Target, a beta-hydroxyacyl-ACP dehydratase from Candidatus Buchananbacteria: MPRRTTLDSINESLAEIVPHGSLRFVEEIRNFDLKKRTLKATLKVTKKHCDGHYPGQPIFPGLLSAEALVQAGSVLLYLLKPARYRRKSPVLVTMNGLQFKEAMRPGDLLWLEVKLTRLRWSSAQFMGRIYIYRERKIGREAVSDADRLTAAIIESWSISFLTKTDPKREN

Starting antibody Fv, numbered sequentially along each chain: VH: EVQLVESGGGLVQPGGSLRLSCAASGLTDDDFYERWVRQAPGKGLEWVSLIWSEGRIFYADSVKGRFIISRHNSKNILYLQMNSLRAEDTAVYFCARDDPIIDDDVWGQGTAVTVSA VL: DIQLTQSPSFLSASVGDRVTITCRASQGVLIFVAWYQQKPGRAPKLLIYAADNLESGVPSRFSGSGSGTVFTLTISSLQPEDFATYYCQQLFNLPNTFGQGTKLEIK

Here is the predicted structure of the unmutated complex.
């Protein structure tokens, strides 16, 4: 498990790791485990995220939450193989088993949990879930596991990397 | 448990050639990479080359054009073909498997290469 | 290429001492530094990866820290088996260069 100072370093560099400008949905890396190939990140939903969807009843678009999971997977790749992936642009190729189970609203803190399930030079495959983690207050003790809601599931997605033209003359 | 054993080192004249082998045994994942690292007598470690499981290859500038890394996939043997050898190539050559960031870091015991007249 | 400079290059210490070795990179490498121990005639052994993660089976007296350009390896209480040469390596860019090494000898 990474130390607080390691997480701070990664989080300070998120704009470089996920260069999406206003479309970056991964706001904070909370934990990662490079041996297990897992990462947990968060996104705080705001009204701005929901602009135009829907007037008077803001709901974070489900497909944008899926994009947030995809971005979290890209951070995990960068952390696993930085020399390989620092300058590559991943392209989403497939997504299977996408399910939205809870509406995501302004004020919600989304937990983006991803696992890398297969890694090849030109492609990668992941699985992931989004949770809304809520703490229920009963007296002075919180019941944490009962408050966690599954907001979305992606059974798998795969990415490909943009091909560089690099002729191998030493073949 | 993965184990690596290097072989093929020896004495060779400048301008000569030598092929190093690294035999791997034990469990292997299909998303690994392997590398050659060398150490001149009394000196530090120098990264030489790597190959990804899908065949992607990289070399240090000091050996590019002279060394060729390759694999025999069914035999699980990594090779380093060293051509146009120079005195500065004198070193113990280690093979290593997987990235120390991701998976277990496994090294062989090394094979010595001496380039002298 | 990214150059790594270790300090000190040579260190003499006694059993029980606390030792710190520093690795400085010529440009930022974020957290992507590993530390190795090497004894004469042996292959390097991984101690620390991703700046501060202890490899399985490595004693807890070893620890790493740092990010960006400066990294440290600390041994909190030296044992007889810790006298060796220590190397840092960056994995941010290819070639994944090593520091020149720090030889730790018994006083």

The site combines a hydrophobic patch, around target Ile10, Tyr78, Leu79 and Pro82, with a basic surface carrying Arg37, Lys81, Arg84 and Arg120 near Leu119 and Trp121. The light chain covers the first, the heavy chain the second. All structures and binding outcomes here are computed, not measured. The reference is the best design so far.

## Step 1

Problem: Do phenylalanine in place of heavy-chain Ile102 and methionine in place of light-chain Tyr49 leave binding intact?

Solution: No, they impair predicted binding. Neither residue at 102 steadily touches the target. Methionine loses the tyrosine's packing on target Lys35, and light-chain Phe92 loses a backbone hydrogen bond to target Ala83.

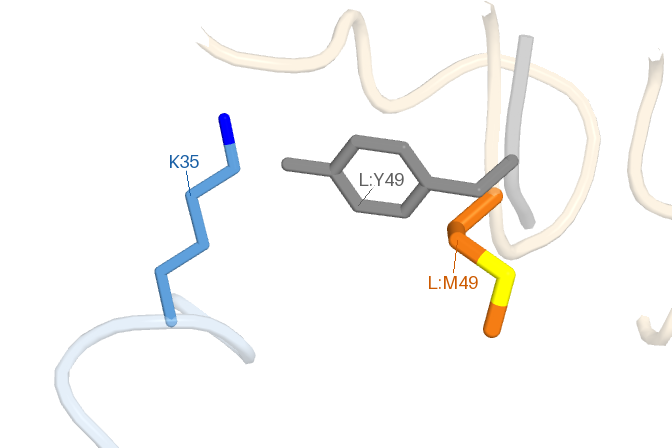
Light-chain Tyr49 (old side chain, gray) becomes methionine (new, orange) beside target Lys35 (blue). Throughout, dashed lines are the polar contacts of just the one model drawn; the text goes by what most predictions agree on, which may be fewer bonds.

## Step 2

Problem: With asparagine in place of heavy-chain Asp31 and aspartate in place of heavy-chain Tyr33, how does affinity compare?

Solution: The variant is predicted to outperform the reference, and replaces it. The pose shifts. Position 31 trades a salt bridge with target Arg37 for hydrogen bonding to Trp121. Position 33, formerly packed against target Lys81, now pairs its negative charge with Arg84. Either change could be responsible.

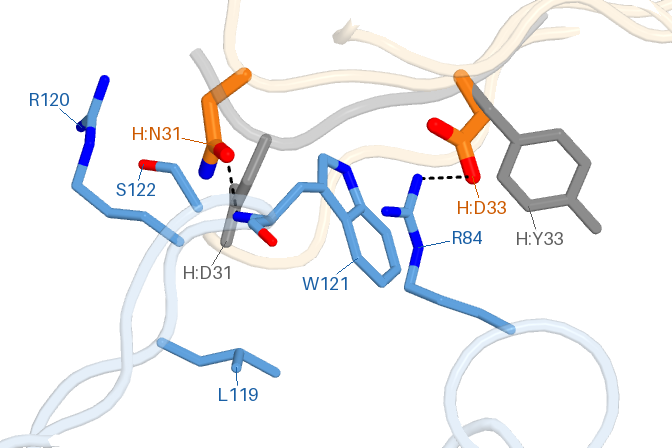
Heavy-chain Asn31 and Asp33 near target Arg84 and Trp121, with the old binder laid onto the new pose.

## Step 3

Problem: Is binding preserved, improved or reduced with tryptophan in place of heavy-chain Pro100 and methionine in place of light-chain Phe32?

Solution: Greatly reduced, by prediction. Proline sat against target Leu119 and Trp121, and phenylalanine against Tyr78, Leu79 and Pro82. The variant cannot be placed reliably, so any crowding by tryptophan is conjecture.

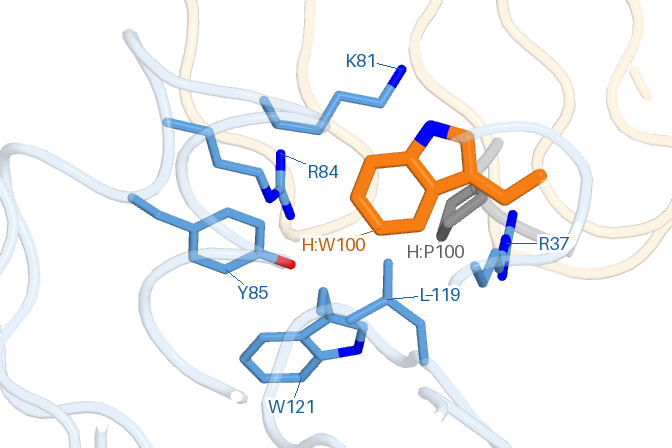
Tryptophan in place of heavy-chain Pro100, with target Arg37, Leu119 and Trp121.

## Step 4

Problem: Would asparagine in place of heavy-chain Asp30 and phenylalanine in place of heavy-chain Glu54 hurt the binder's grip?

Solution: Yes, they are expected to weaken it. Position 30 has no lasting contact either way. Phenylalanine rests on target Trp121 but forfeits glutamate's salt bridges with Arg84 and Lys88, a likely cost despite new bridges elsewhere.

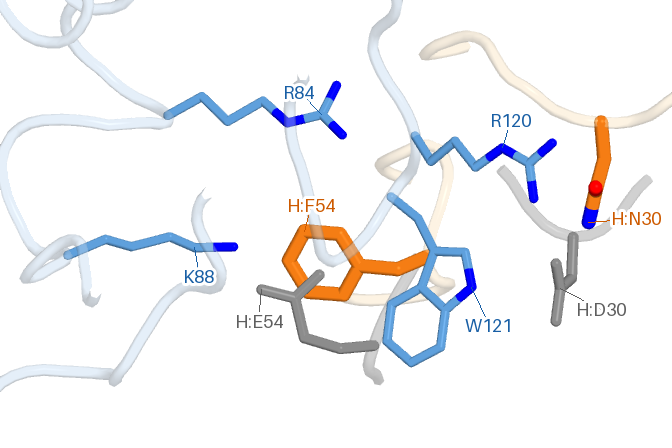
Heavy-chain Phe54 and Asn30, with target Arg84, Lys88 and Trp121.

## Step 5

Problem: What does tyrosine in place of heavy-chain Phe58 do to affinity?

Solution: It reduces predicted affinity. Phenylalanine lay against target Arg87, whereas tyrosine only grazes Glu170. Heavy-chain Trp52 also leaves that arginine, suggesting that the added hydroxyl unsettles the local packing.

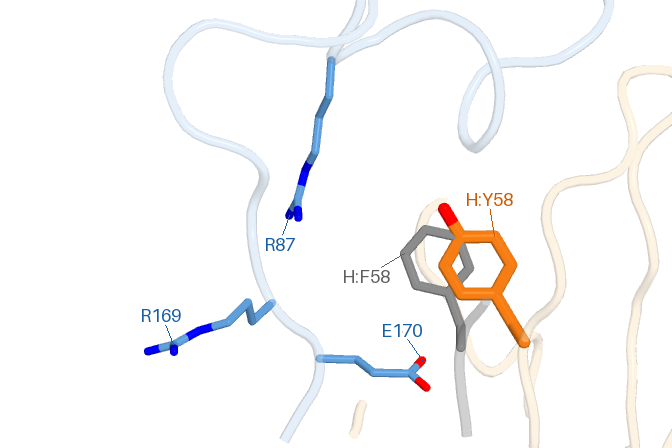
Tyrosine in place of heavy-chain Phe58, near target Arg87 and Glu170.

## Step 6

Problem: Can valine in place of light-chain Leu30 make the design out-bind the reference?

Solution: Yes, by a large predicted margin, giving a new reference. Leucine only skimmed target Ser9, Ser13 and Tyr78. Valine settles against Ser9, Ile10 and Ser13, so its shorter, branched shape probably fits this helix better.

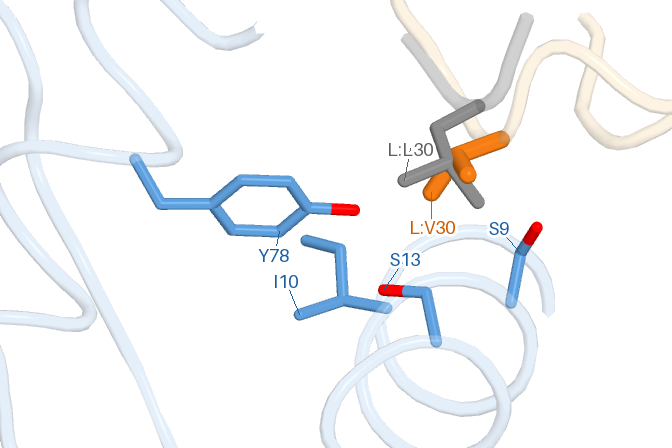
Valine in place of light-chain Leu30, beside target Ser9, Ile10 and Ser13.

## Step 7

Problem: Do leucine in place of heavy-chain Pro100 and glutamate in place of heavy-chain Ile101 leave binding intact?

Solution: Yes, they improve predicted binding, and both carry forward. Proline was touching only target Leu119. Leucine also reaches Arg84 and Trp121, and its backbone hydrogen-bonds to Arg37. Position 101 keeps its own backbone bond to target Arg37 while its packing moves from Arg37 and Leu119 to Arg118. Broader hydrophobic contact may help, though the changes share the credit.

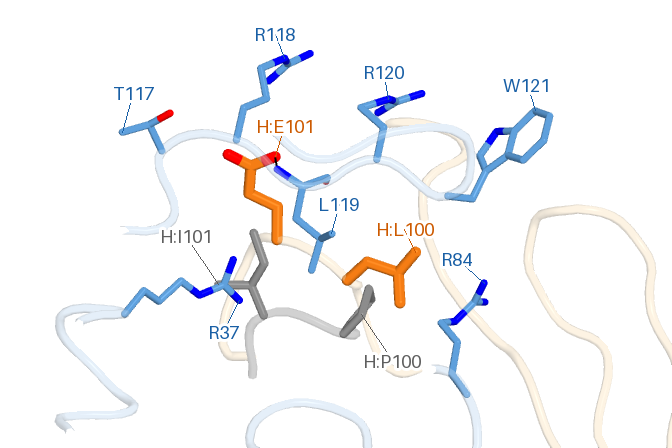
Heavy-chain Leu100 and Glu101 among target Arg37, Arg118, Leu119 and Trp121.

## Step 8

Problem: With tryptophan in place of heavy-chain Glu54 and glutamate in place of light-chain Tyr49, how does affinity compare?

Solution: Predicted affinity falls far short of the reference, and no dependable pose emerges. The changes remove the acid that paired with target Arg84 and Lys88 and the ring that lay on Leu34. Either loss could matter.

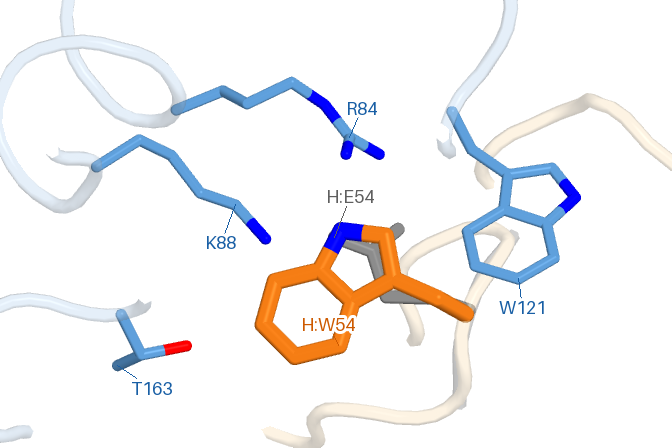
Heavy-chain Trp54 near target Arg84 and Lys88, with the variant laid onto the earlier pose.

## Step 9

Problem: Is binding preserved, improved or reduced with glutamate in place of heavy-chain Asp103 and serine in place of light-chain Phe32?

Solution: Reduced, in the prediction. Glutamate brushes target Lys35, where aspartate had no stable contact. Serine seems too small to replace the ring across target Tyr78, Leu79 and Pro82, and barely reaches the proline. Light-chain Val30 also loses some packing.

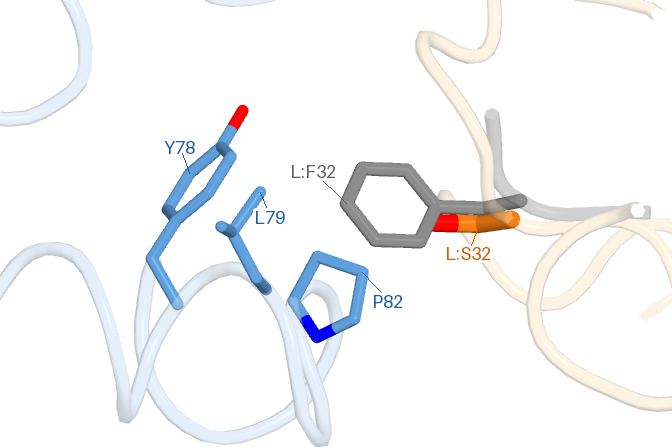
Serine in place of light-chain Phe32, with target Tyr78, Leu79 and Pro82.

## Step 10

Problem: Would aspartate in place of heavy-chain Ser53 and tyrosine in place of heavy-chain Asp99 hurt the grip?

Solution: Yes, modelled binding weakens. Position 53 stays on target Trp121 and gains a salt bridge with Arg84, while position 99 exchanges a faint contact with Lys81 for one with Arg37. These contacts do not explain the decline.

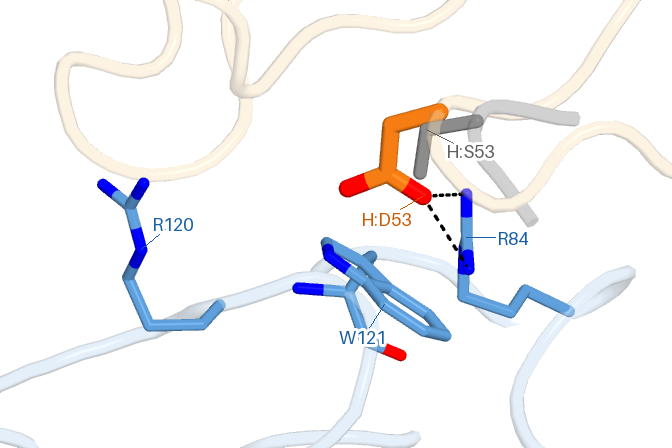
Aspartate in place of heavy-chain Ser53, near target Arg84 and Trp121.

## Step 11

Problem: What do proline in place of heavy-chain Asp30 and glycine in place of heavy-chain Ser53 do to affinity?

Solution: They leave predicted affinity about level, so the reference stays. Position 30 remains marginal to target Arg120 and Trp121. Glycine loosens serine's contact with that tryptophan, while heavy-chain Asp29 gains a possibly compensating salt bridge with target Arg120.

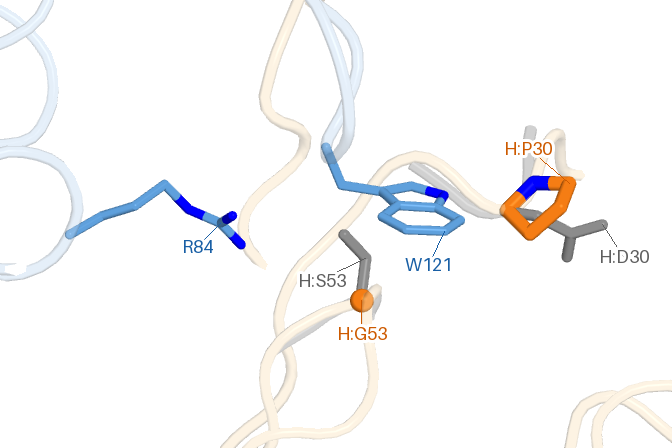
Heavy-chain Pro30 and Gly53, with target Arg84 and Trp121.

## Step 12

Problem: Can a variant with aspartate in place of heavy-chain Ile102 and phenylalanine in place of light-chain Tyr49 out-bind the reference?

Solution: No, the prediction is a tie, and the reference stands. Position 102 goes from no steady contact to grazing target Arg37. Phenylalanine keeps the packing on target Leu34 and adds Lys35, suggesting that the ring matters more than its hydroxyl.

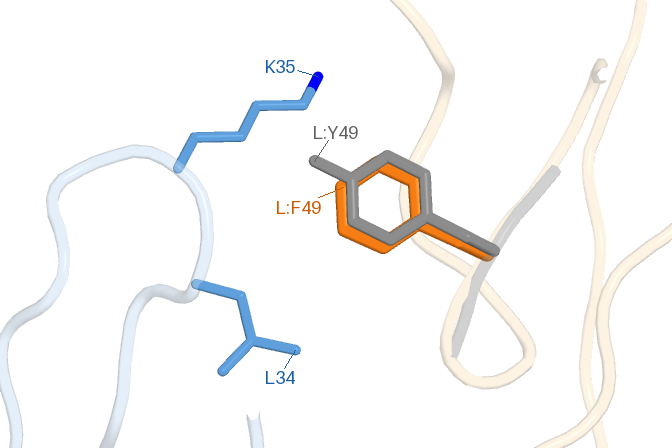
Phenylalanine in place of light-chain Tyr49, beside target Leu34 and Lys35.

## Step 13

Problem: Do valine in place of heavy-chain Leu100 and tyrosine in place of light-chain Phe32 leave binding intact?

Solution: No, they impair computed binding. Valine, shorter than leucine, retains target Leu119 but loses Arg37, Arg84 and Trp121. Tyrosine hydrogen-bonds to the backbone of target Leu79 but leaves Tyr78, and neighbouring light-chain Val30 and Ile31 lose packing. Both changes may contribute.

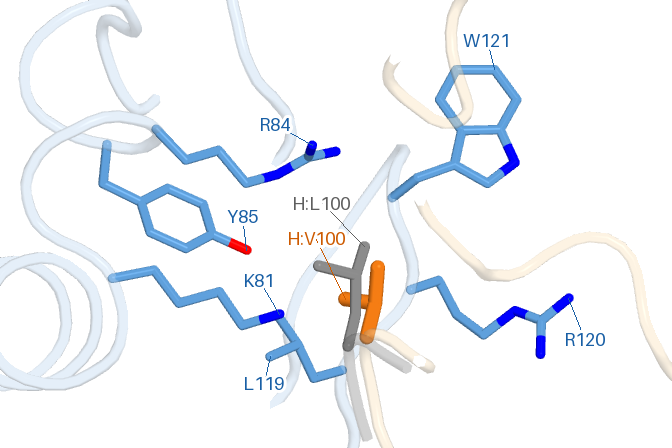
Valine in place of heavy-chain Leu100, near target Arg84, Leu119 and Trp121.

## Step 14

Problem: With glycine in place of light-chain Leu91, how does affinity compare?

Solution: It closely matches the reference in prediction and is not kept. Both residues scarcely reach target Pro82 and Ala83, so this side chain probably contributes little.

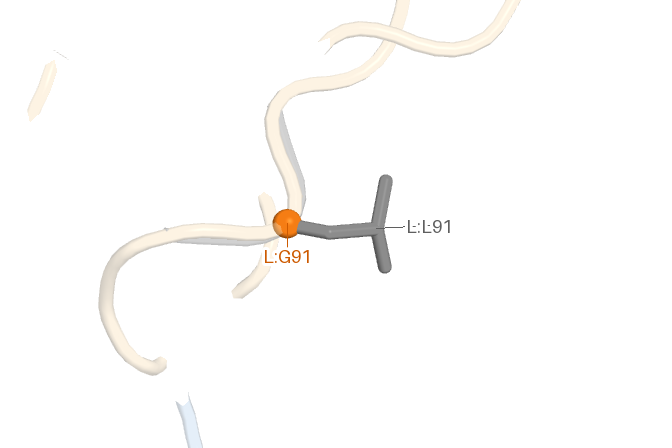
Glycine in place of light-chain Leu91, with no target residue close enough to draw.

## What the target wants

The best design comes from step 7 and is predicted to bind far better than the start. It carries heavy-chain Asn31, Asp33, Leu100 and Glu101, and light-chain Val30.

Final sequence: VH: EVQLVESGGGLVQPGGSLRLSCAASGLTDDNFDERWVRQAPGKGLEWVSLIWSEGRIFYADSVKGRFIISRHNSKNILYLQMNSLRAEDTAVYFCARDDLEIDDDVWGQGTAVTVSA VL: DIQLTQSPSFLSASVGDRVTITCRASQGVVIFVAWYQQKPGRAPKLLIYAADNLESGVPSRFSGSGSGTVFTLTISSLQPEDFATYYCQQLFNLPNTFGQGTKLEIK

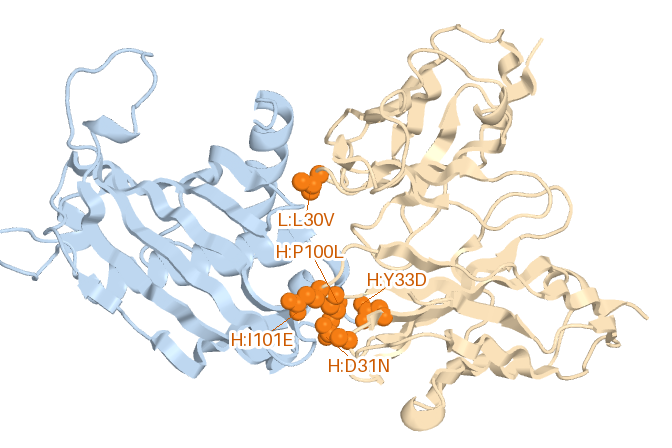
The final complex, with the target pale blue, the binder pale orange and changed side chains as orange spheres.

On the heavy chain, the predictions favor acids at 33 and 54 facing target Arg84 and Lys88, and asparagine at 31 bonding to the backbone of Leu119 and Trp121. They also favor leucine at 100 across those two residues, and Trp52 and Phe58 against target Arg87. On the light chain, they favor compact valine at 30, phenylalanine at 32 on the hydrophobic patch, and an aromatic ring at 49.

They argue against tyrosine at heavy-chain 58 and, less directly because these changes came in pairs, against aromatics at heavy-chain 54, tryptophan or valine at heavy-chain 100, and replacing light-chain Phe32. Even on this basic surface, an extra salt bridge does not guarantee better predicted binding.